# Ranking antibody variants against a (2Fe-2S)-binding protein

Our target is a (2Fe-2S)-binding protein from Sphingomonadaceae: MPKLIFVEHDGTTVETEAPVGETVMRAARAAGVAGIVGECGGGMSCLTCHCYVARAAIDRIAPAGPVERELLGCVVTAQENSRLACQIVVTAALDGARFDLPAWQG

We start from this antibody Fv, with its heavy and light chains each numbered sequentially: VH: QVQLQESGPGLVKPSETLSLTCTVSGFSVSYNRLHWVRQAPGKGLEWLGVIINGRKAFYNTPFTSRLTISVDTSKNQFSLKLSSVTAADTAVYYCARLPHFSDDHWGQGTLVTVSS VL: EIVLTQSPDFQSVTPKEKVTITCRASQSVFDVLHWYQQKPDQSPKLLIKHASTLQSGIPSRFSGSGSGTDFTLTINSLEAEDAATYYCQQSFGMSLTFGQGTKLEIK

Predicted starting complex, target first:
Amino acid sequence: MPKLIFVEHDGTTVETEAPVGETVMRAARAAGVAGIVGECGGGMSCLTCHCYVARAAIDRIAPAGPVERELLGCVVTAQENSRLACQIVVTAALDGARFDLPAWQG
Amino acid sequence: QVQLQESGPGLVKPSETLSLTCTVSGFSVSYNRLHWVRQAPGKGLEWLGVIINGRKAFYNTPFTSRLTISVDTSKNQFSLKLSSVTAADTAVYYCARLPHFSDDHWGQGTLVTVSS
Amino acid sequence: EIVLTQSPDFQSVTPKEKVTITCRASQSVFDVLHWYQQKPDQSPKLLIKHASTLQSGIPSRFSGSGSGTDFTLTINSLEAEDAATYYCQQSFGMSLTFGQGTKLEIK
Repeated sequence: MPKLIFVEHDGTTVETEAPVGETVMRAARAAGVAGIVGECGGGMSCLTCHCYVARAAIDRIAPAGPVERELLGCVVTAQENSRLACQIVVTAALDGARFDLPAWQG
Repeated sequence: QVQLQESGPGLVKPSETLSLTCTVSGFSVSYNRLHWVRQAPGKGLEWLGVIINGRKAFYNTPFTSRLTISVDTSKNQFSLKLSSVTAADTAVYYCARLPHFSDDHWGQGTLVTVSS
Repeated sequence: EIVLTQSPDFQSVTPKEKVTITCRASQSVFDVLHWYQQKPDQSPKLLIKHASTLQSGIPSRFSGSGSGTDFTLTINSLEAEDAATYYCQQSFGMSLTFGQGTKLEIK
């Protein structure tokens, strides 16, 4: 199973293995990552699964679609490497991928 | 303490624009998801739309051509404008902060009647 | 659009009875379904969040269950103050929707 690396805003690192086909959000929740909330369960309506994709992983993830990009425009802390973790599906190519988490969600 | 309060005219003529303002205290309109919900007399609740973090509004499909939700951050207010109203738009209008991580908070509601 | 259908529309009940209200979604909303109580001339009040999480200050006689498309609100021993209209609401999708409501009256 691919290994995912989550870095909380305070620097705390959580490493977890996740099955291919799972979302990054659900993997983070299963691992107890505090910085990923996912209140809407992946429907994108809550915007509480915001993460920053580390540079080395950007090209290994399908780009955000138009709807995700529009919704990221509502996220106060969004940056060029921002994604909604519920929209990123775990693949073998994501082994070792790092996701940095914002100080707050919503 | 968190409070929301609707204000605006209680009577609007057909074909005109219904305009309501919600004054918010206890939290910032710039960092919250704020909703308009209405209830026609004797009927159920109908979600109209949301504005997220004062940045982008999303509308219930029947209202996309007539409804605008906006914020005024300097007054900590958000507003509803519904154009081309008919008698079917007569309702109690609520502003609300619906559950994100916390409890729900609703205004007391304001009746708007659409009549000649 | 996700349609929520409640049953029954109306129920007249005796105090101390168990009351069950159902909500069926037209597609899965997982557990992202909430229950509200609305008394006459008042704003709605959240009772249950995410299918089964009882909100602070709500009596323990209220409970919720279900996931996916089928959800239930239960009042285990009805009190006179529970006369109200009850709504389910989903927030899984960007377009929030409410059920049509269930009105409970006390005999």

Every structure and binding effect here is a computed estimate that experiments would have to confirm.

## The heavy and light CDR loops

Our first variant combines heavy R33S in CDR-H1, heavy I52L in CDR-H2 and light F92Y in CDR-L3, and it is predicted to behave as a compromised binder. Neither it nor the starting design can be placed reliably on the target, so I can't point to a contact or blame any one substitution. The starting design remains the current lead.

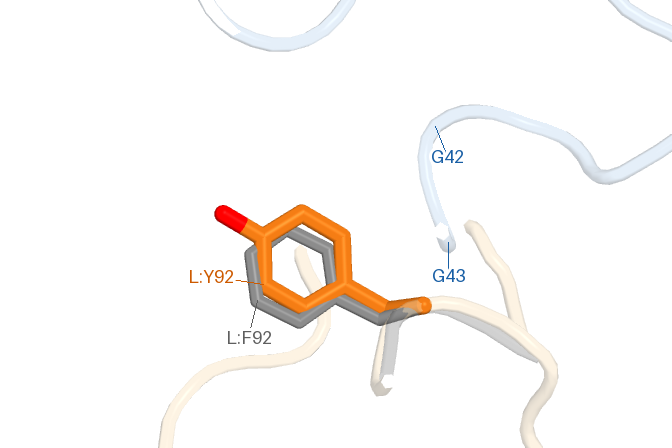
Light F92Y near target G42 and G43, with the old binder laid onto the new pose, the old side chain gray, the new one orange and target residues blue. Here and below, any dashes link polar atoms that lie close in one sampled model; the text goes by what most predictions agree on, which may be fewer bonds.

For heavy R33L alone, predicted binding is steady. Trading a positive charge for a hydrophobic side chain is a big chemical change, but the binding geometry is uncertain before and after, so we learn little about the position. We keep the arginine.

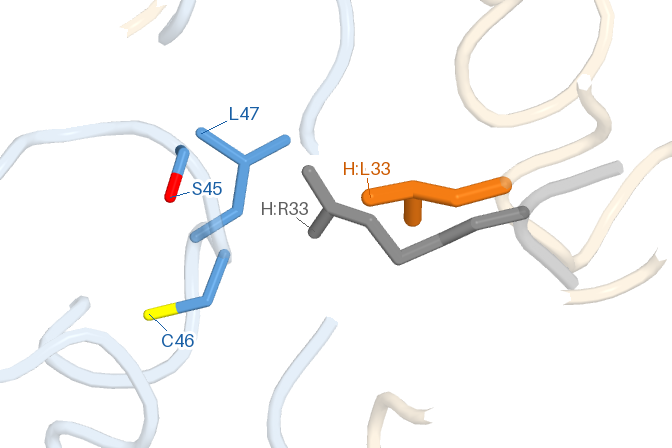
Heavy R33L with target S45, C46 and L47.

Under heavy Y31F, also in CDR-H1, computed affinity holds steady. The substitution removes only a hydroxyl, and the remaining ring rests against target V76. We have no dependable starting geometry to compare that with, and the current lead stands.

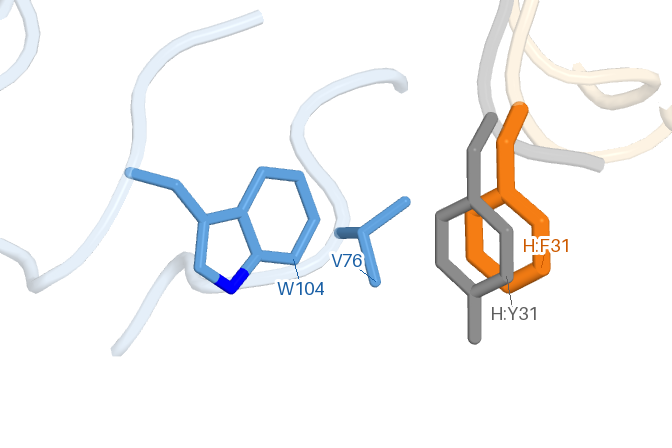
Heavy Y31F with target V76 and W104.

The variant with heavy R55W in CDR-H2, heavy F101I in CDR-H3 and light V32F in CDR-L1 is predicted to lose affinity. It adds bulk to two loops and takes a ring out of another. With no trustworthy placement on the target, contacts can't tell us which change hurts, and we set all three aside.

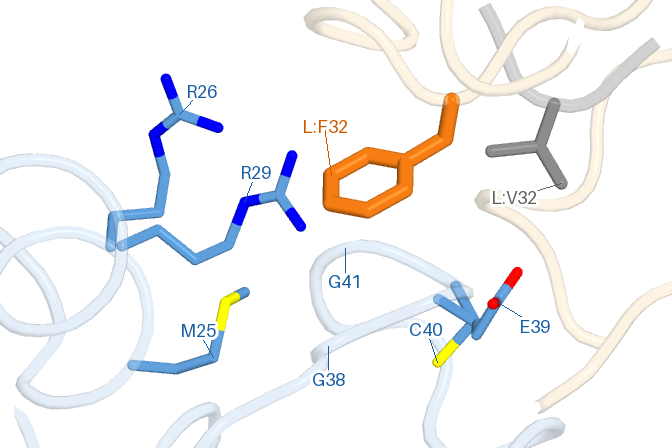
Light V32F with target M25, R26, R29 and G38 through G41.

Here's my read on the prediction for heavy N53F, in CDR-H2: a loss in affinity. A small amide that can hydrogen-bond becomes a large nonpolar ring, though the complex is too uncertain to say whether size or polarity matters. The asparagine stays.

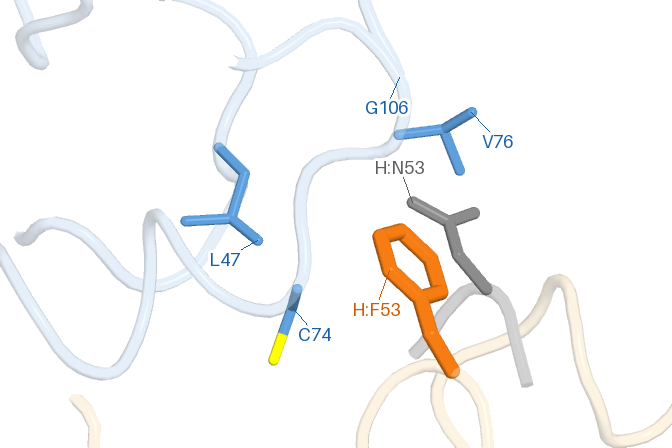
Heavy N53F with target L47, C74, V76 and G106.

Heavy I52L, this time by itself, strongly favors predicted binding. Where we had no reliable arrangement, we now have one with the leucine nestled against target L47 and C74. Isoleucine branches right beside the backbone and leucine one carbon farther out, so I infer that shape matters on this hydrophobic patch. Notice that our first variant contained this same substitution, and its companions apparently masked the benefit. This becomes the current lead.

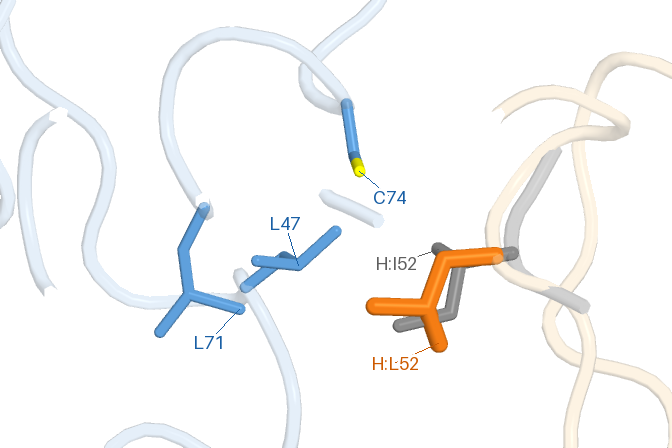
Heavy I52L with target L47, L71 and C74.

## The light chain and the target's glycine-rich loop

Now take light F30D in CDR-L1, together with light F92Y and L96R in CDR-L3. This variant is predicted to behave as an improved binder. Light F30 only grazed target R26, whereas the aspartate forms a salt bridge with it. Light Y92 lies against target G42 and G43 and keeps a backbone hydrogen bond to target S45, much as the phenylalanine did, though without its contact to target G41.

Light L96 had no consistent partner, but the longer arginine reaches target S45 and hydrogen-bonds to its backbone. The new polar contacts plausibly help, although this variant can't divide the credit. All three substitutions enter the current lead.

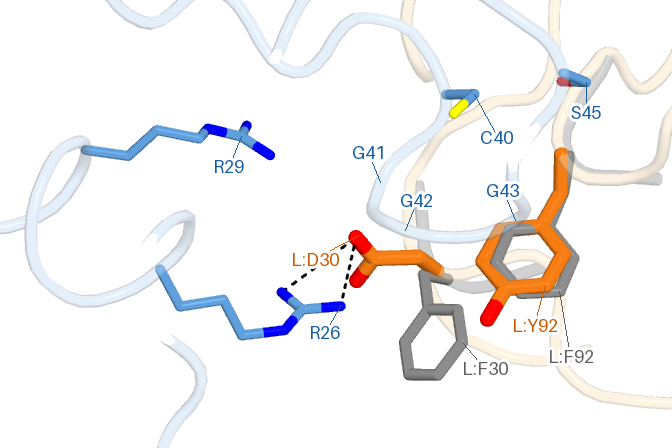
Light F92Y and F30D with target R26, R29, C40 through G43, and S45.

For light Y92L, predicted binding is much lower. The leucine merely brushes target C40, G43 and S45. Light G93 picks up a backbone hydrogen bond to target S45, but light R96 loses its own bond there, and heavy F58 and F101 stop packing against target E70 and E39, respectively. Glycines leave their backbone exposed, and a flat ring probably covers that surface better than a branched side chain does. We keep the tyrosine.

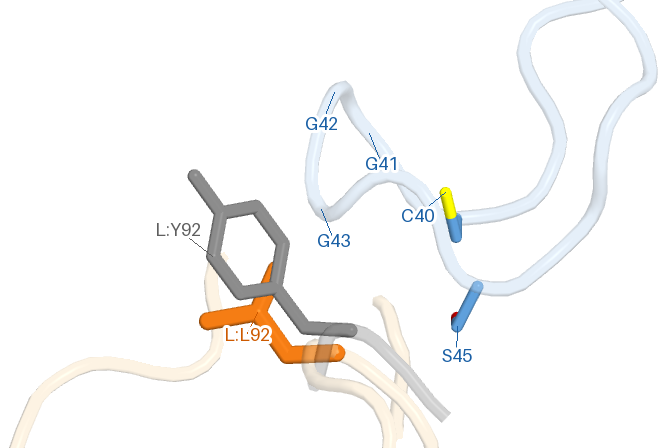
Light Y92L with target C40 through G43 and S45.

## The heavy chain around target C46 and L47

Under heavy L52F, expected affinity holds steady. The ring retains leucine's contacts with target L47 and C74 and extends to target S45 and C46. The site seems to have room for a larger hydrophobic group without rewarding the extra contact, so leucine stays.

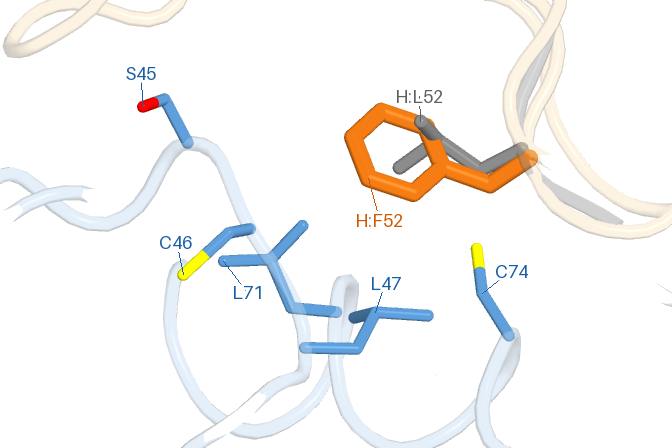
Heavy L52F with target S45, C46, L47, L71 and C74.

The heavy R33S variant loses a great deal of predicted affinity. In the current lead, this arginine makes a salt bridge with target E39, and it both touches target C46 and hydrogen-bonds to its backbone. Serine makes no lasting contact. Other heavy residues find new partners, but CDR-H2 also loses packing on target C74 and V76.

I infer that arginine's reach and charge anchor this arrangement, and we keep it. Heavy R33L may have looked harmless earlier because the starting design had no settled interface to disrupt.

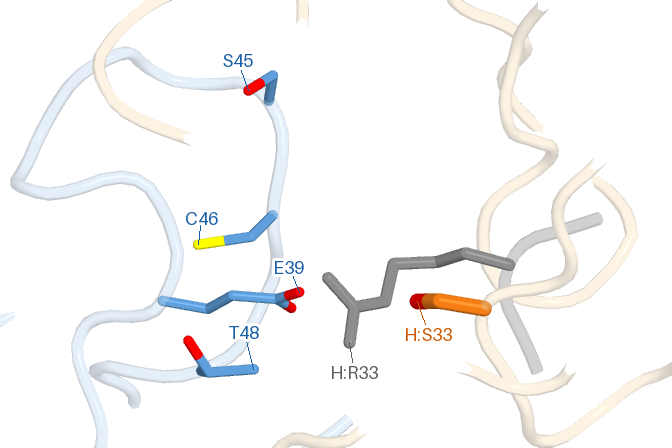
Heavy R33S with target E39, S45, C46 and T48.

## Both chains along target E39 to S45

Here's my read on heavy F58R in CDR-H2, light H50R in CDR-L2 and light Y92T together: a predicted loss in affinity. Heavy position 58 gives up packing on the target's helical E70 and L71 for a hydrogen bond to the backbone of target M44. Light position 50 shifts its hydrogen bond from the backbone of target E39 to G38, and brings a positive charge close to target R29.

Light T92 makes backbone hydrogen bonds with target C40 and G43, but has no ring to lay over G42 and G43. Lost aromatic packing and charge repulsion could both contribute, and we carry none of these substitutions forward.

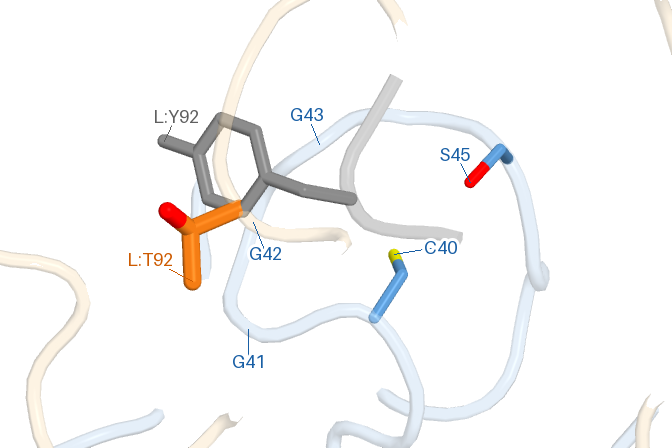
Light Y92T with target C40 through G43 and S45.

Light S91I, within CDR-L3, is computed to disfavor binding. The backbone hydrogen bond to target S45 survives, and isoleucine adds packing against target E39 and C40. Meanwhile heavy F101 loses its packing on target E39, and heavy F58 on target E70. The added bulk may nudge the heavy chain out of place, so we stay with serine.

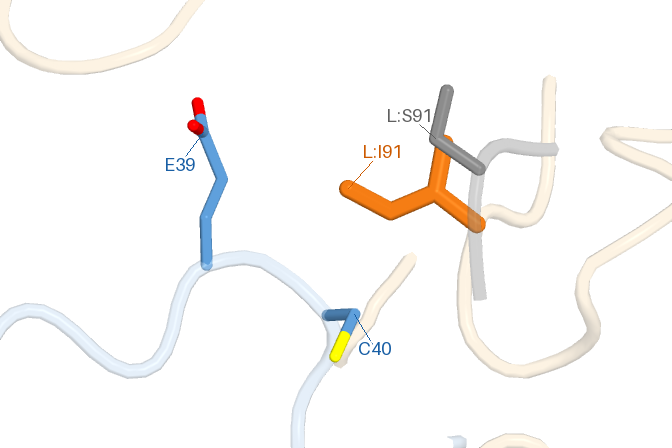
Light S91I with target E39 and C40.

## The surface around target C74 and V76

Variant heavy Y31L is predicted to behave as a binder equivalent to the current lead. Tyrosine touches target V76 and W104, while leucine reaches only V76. Heavy F101's packing on target E39 disappears here too, so that loss alone probably doesn't explain the previous result. Together with heavy Y31F, this suggests a tolerant position, and we leave it as tyrosine.

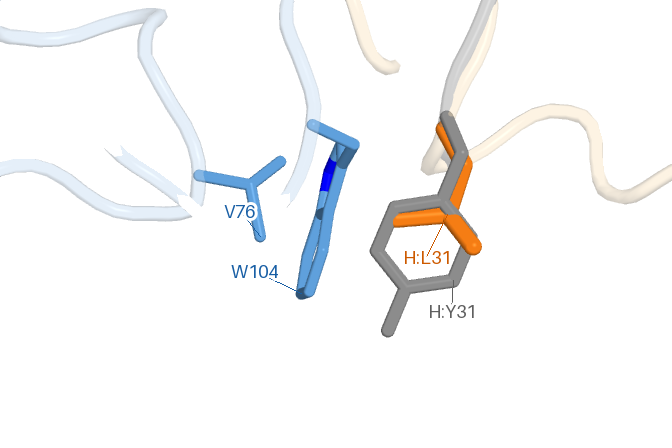
Heavy Y31L with target V76 and W104.

For heavy L52V, modelled binding is far lower. Valine still touches target C74 but no longer reaches L47. Despite new contacts from heavy F58 and H100, we lose the salt bridge from heavy R33 to target E39 and the hydrogen bond from light R96 to target S45. Valine, like isoleucine, branches beside the backbone, whereas leucine and phenylalanine carry their bulk farther out. That seems to be what this site prefers, and leucine remains.

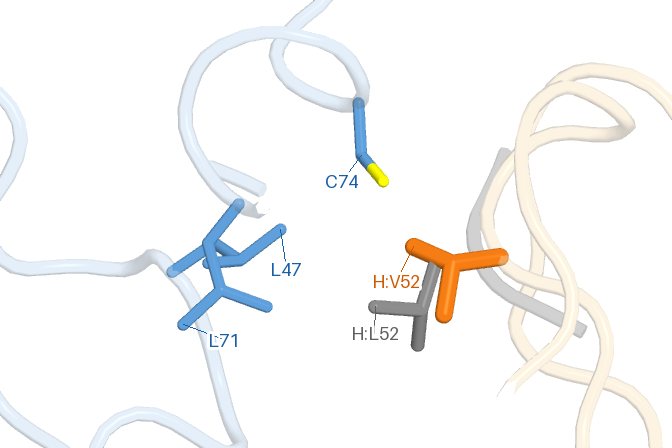
Heavy L52V with target L47, L71 and C74.

Under heavy Y31L, heavy F58V and light D30Y combined, predicted affinity goes down sharply. Heavy L31 again touches only target V76, heavy V58 loses the ring's hold on target E70 and L71, and light Y30 replaces the salt bridge to target R26 with simple packing. Other CDR-H2 contacts with target C74 and V76 fall away too. Since heavy Y31L was neutral alone, I suspect the other two, though I can't separate them. The current lead is unchanged.

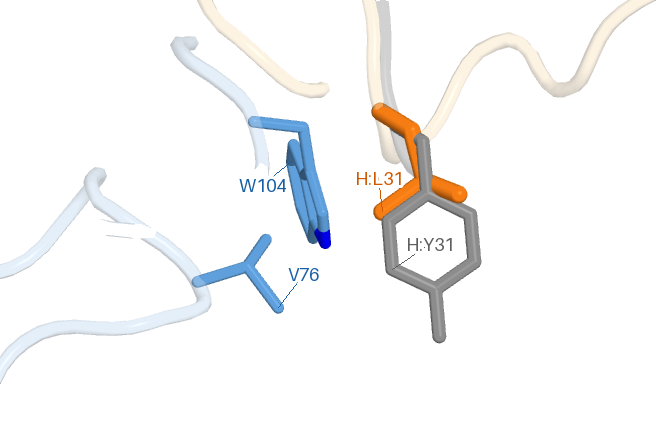
Heavy Y31L in the combined variant, with target V76 and W104.

## CDR-L3, CDR-H3 and CDR-H2 against the target backbone

The light R96L variant, which restores the starting residue, loses predicted affinity. The packing on target S45 and the hydrogen bond to its backbone both vanish, and leucine offers nothing in their place. This isolates one member of our earlier light-chain trio: the arginine contributes in its own right, probably by reaching that backbone. It stays.

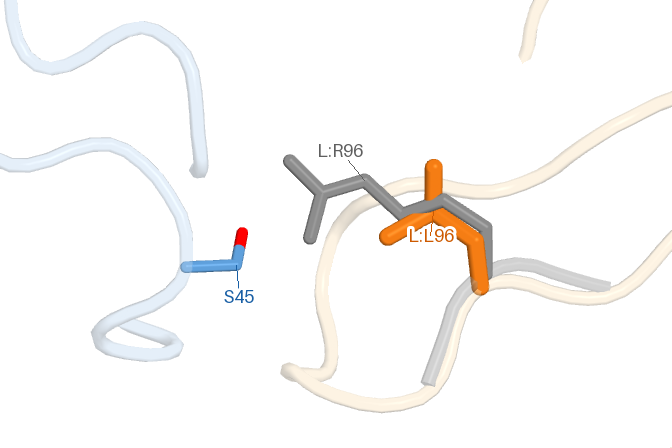
Light R96L with target S45.

Here's my read on heavy F101R, in CDR-H3: a predicted gain in affinity. Phenylalanine sits against target V37, E39 and T48 and makes a backbone hydrogen bond to E39. Arginine keeps only the hydrogen bond, so the contacts don't explain the gain. A positive charge near the acidic target E39 might help, but no salt bridge appears. This variant becomes the current lead.

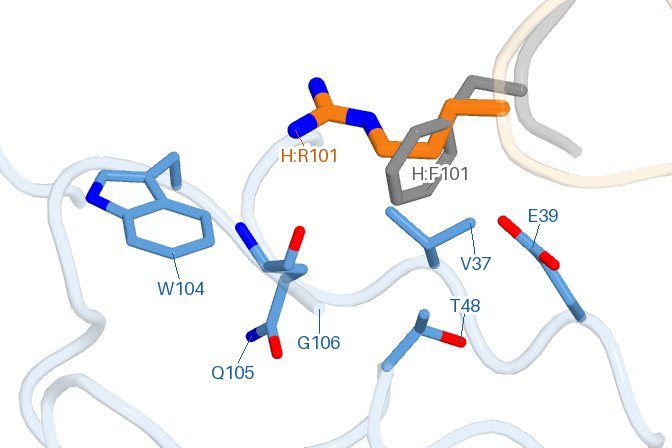
Heavy F101R with target V37, E39, T48 and W104 through G106.

Heavy R55H, within CDR-H2, strongly disfavors predicted binding. Arginine hydrogen-bonds to the backbone of target G73 and lies along target C74 and V76, while histidine retains only the C74 contact. Its neighbors suffer too, with heavy L52 leaving target C74 and heavy N53 leaving target V76. A new salt bridge from light D31 to target R29 doesn't make up the difference. Histidine is probably too short to hold this loop against the target helix, so we keep arginine.

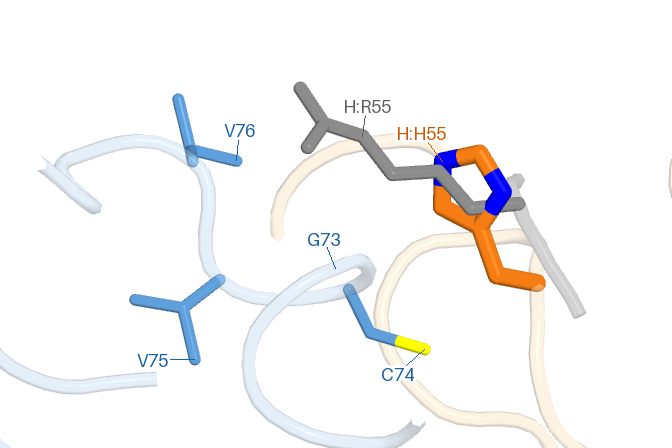
Heavy R55H with target G73 through V76.

## The whole interface

The best design overall carries heavy I52L and F101R with light F30D, F92Y and L96R. It is predicted to bind far better than the start, through a confidently modelled interface.

Here is its sequence: VH: QVQLQESGPGLVKPSETLSLTCTVSGFSVSYNRLHWVRQAPGKGLEWLGVILNGRKAFYNTPFTSRLTISVDTSKNQFSLKLSSVTAADTAVYYCARLPHRSDDHWGQGTLVTVSS VL: EIVLTQSPDFQSVTPKEKVTITCRASQSVDDVLHWYQQKPDQSPKLLIKHASTLQSGIPSRFSGSGSGTDFTLTINSLEAEDAATYYCQQSYGMSRTFGQGTKLEIK

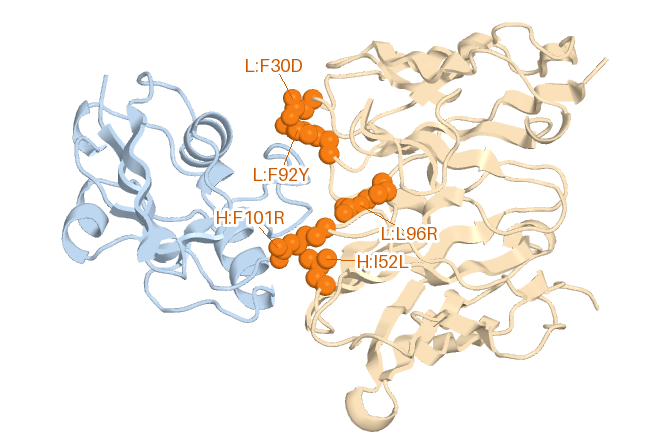
The final complex, with the target pale blue, the binder pale orange and side chains that differ from the start as orange spheres.

So what does this target want? On its L47 and C74 patch, the predictions favor a hydrophobic side chain at heavy 52 that branches away from the backbone, either leucine or phenylalanine. They favor arginine at heavy 33 for target E39 and C46, at heavy 55 for the backbone of target G73, and at light 96 for the backbone of target S45. Arginine is also preferred at heavy 101, for reasons that remain unclear.

Along the target's glycine-rich loop, they favor an aromatic ring at light 92 and a small residue at light 91. An acid at light 30 facing target R26 and a ring at heavy 58 on the target helix also look useful, though that evidence comes only from combined substitutions. Heavy 31 is more forgiving.

What the predictions discourage is shortening the arginines at heavy 33, heavy 55 and light 96, putting valine or isoleucine at heavy 52, adding bulk at light 91, or removing the ring at light 92.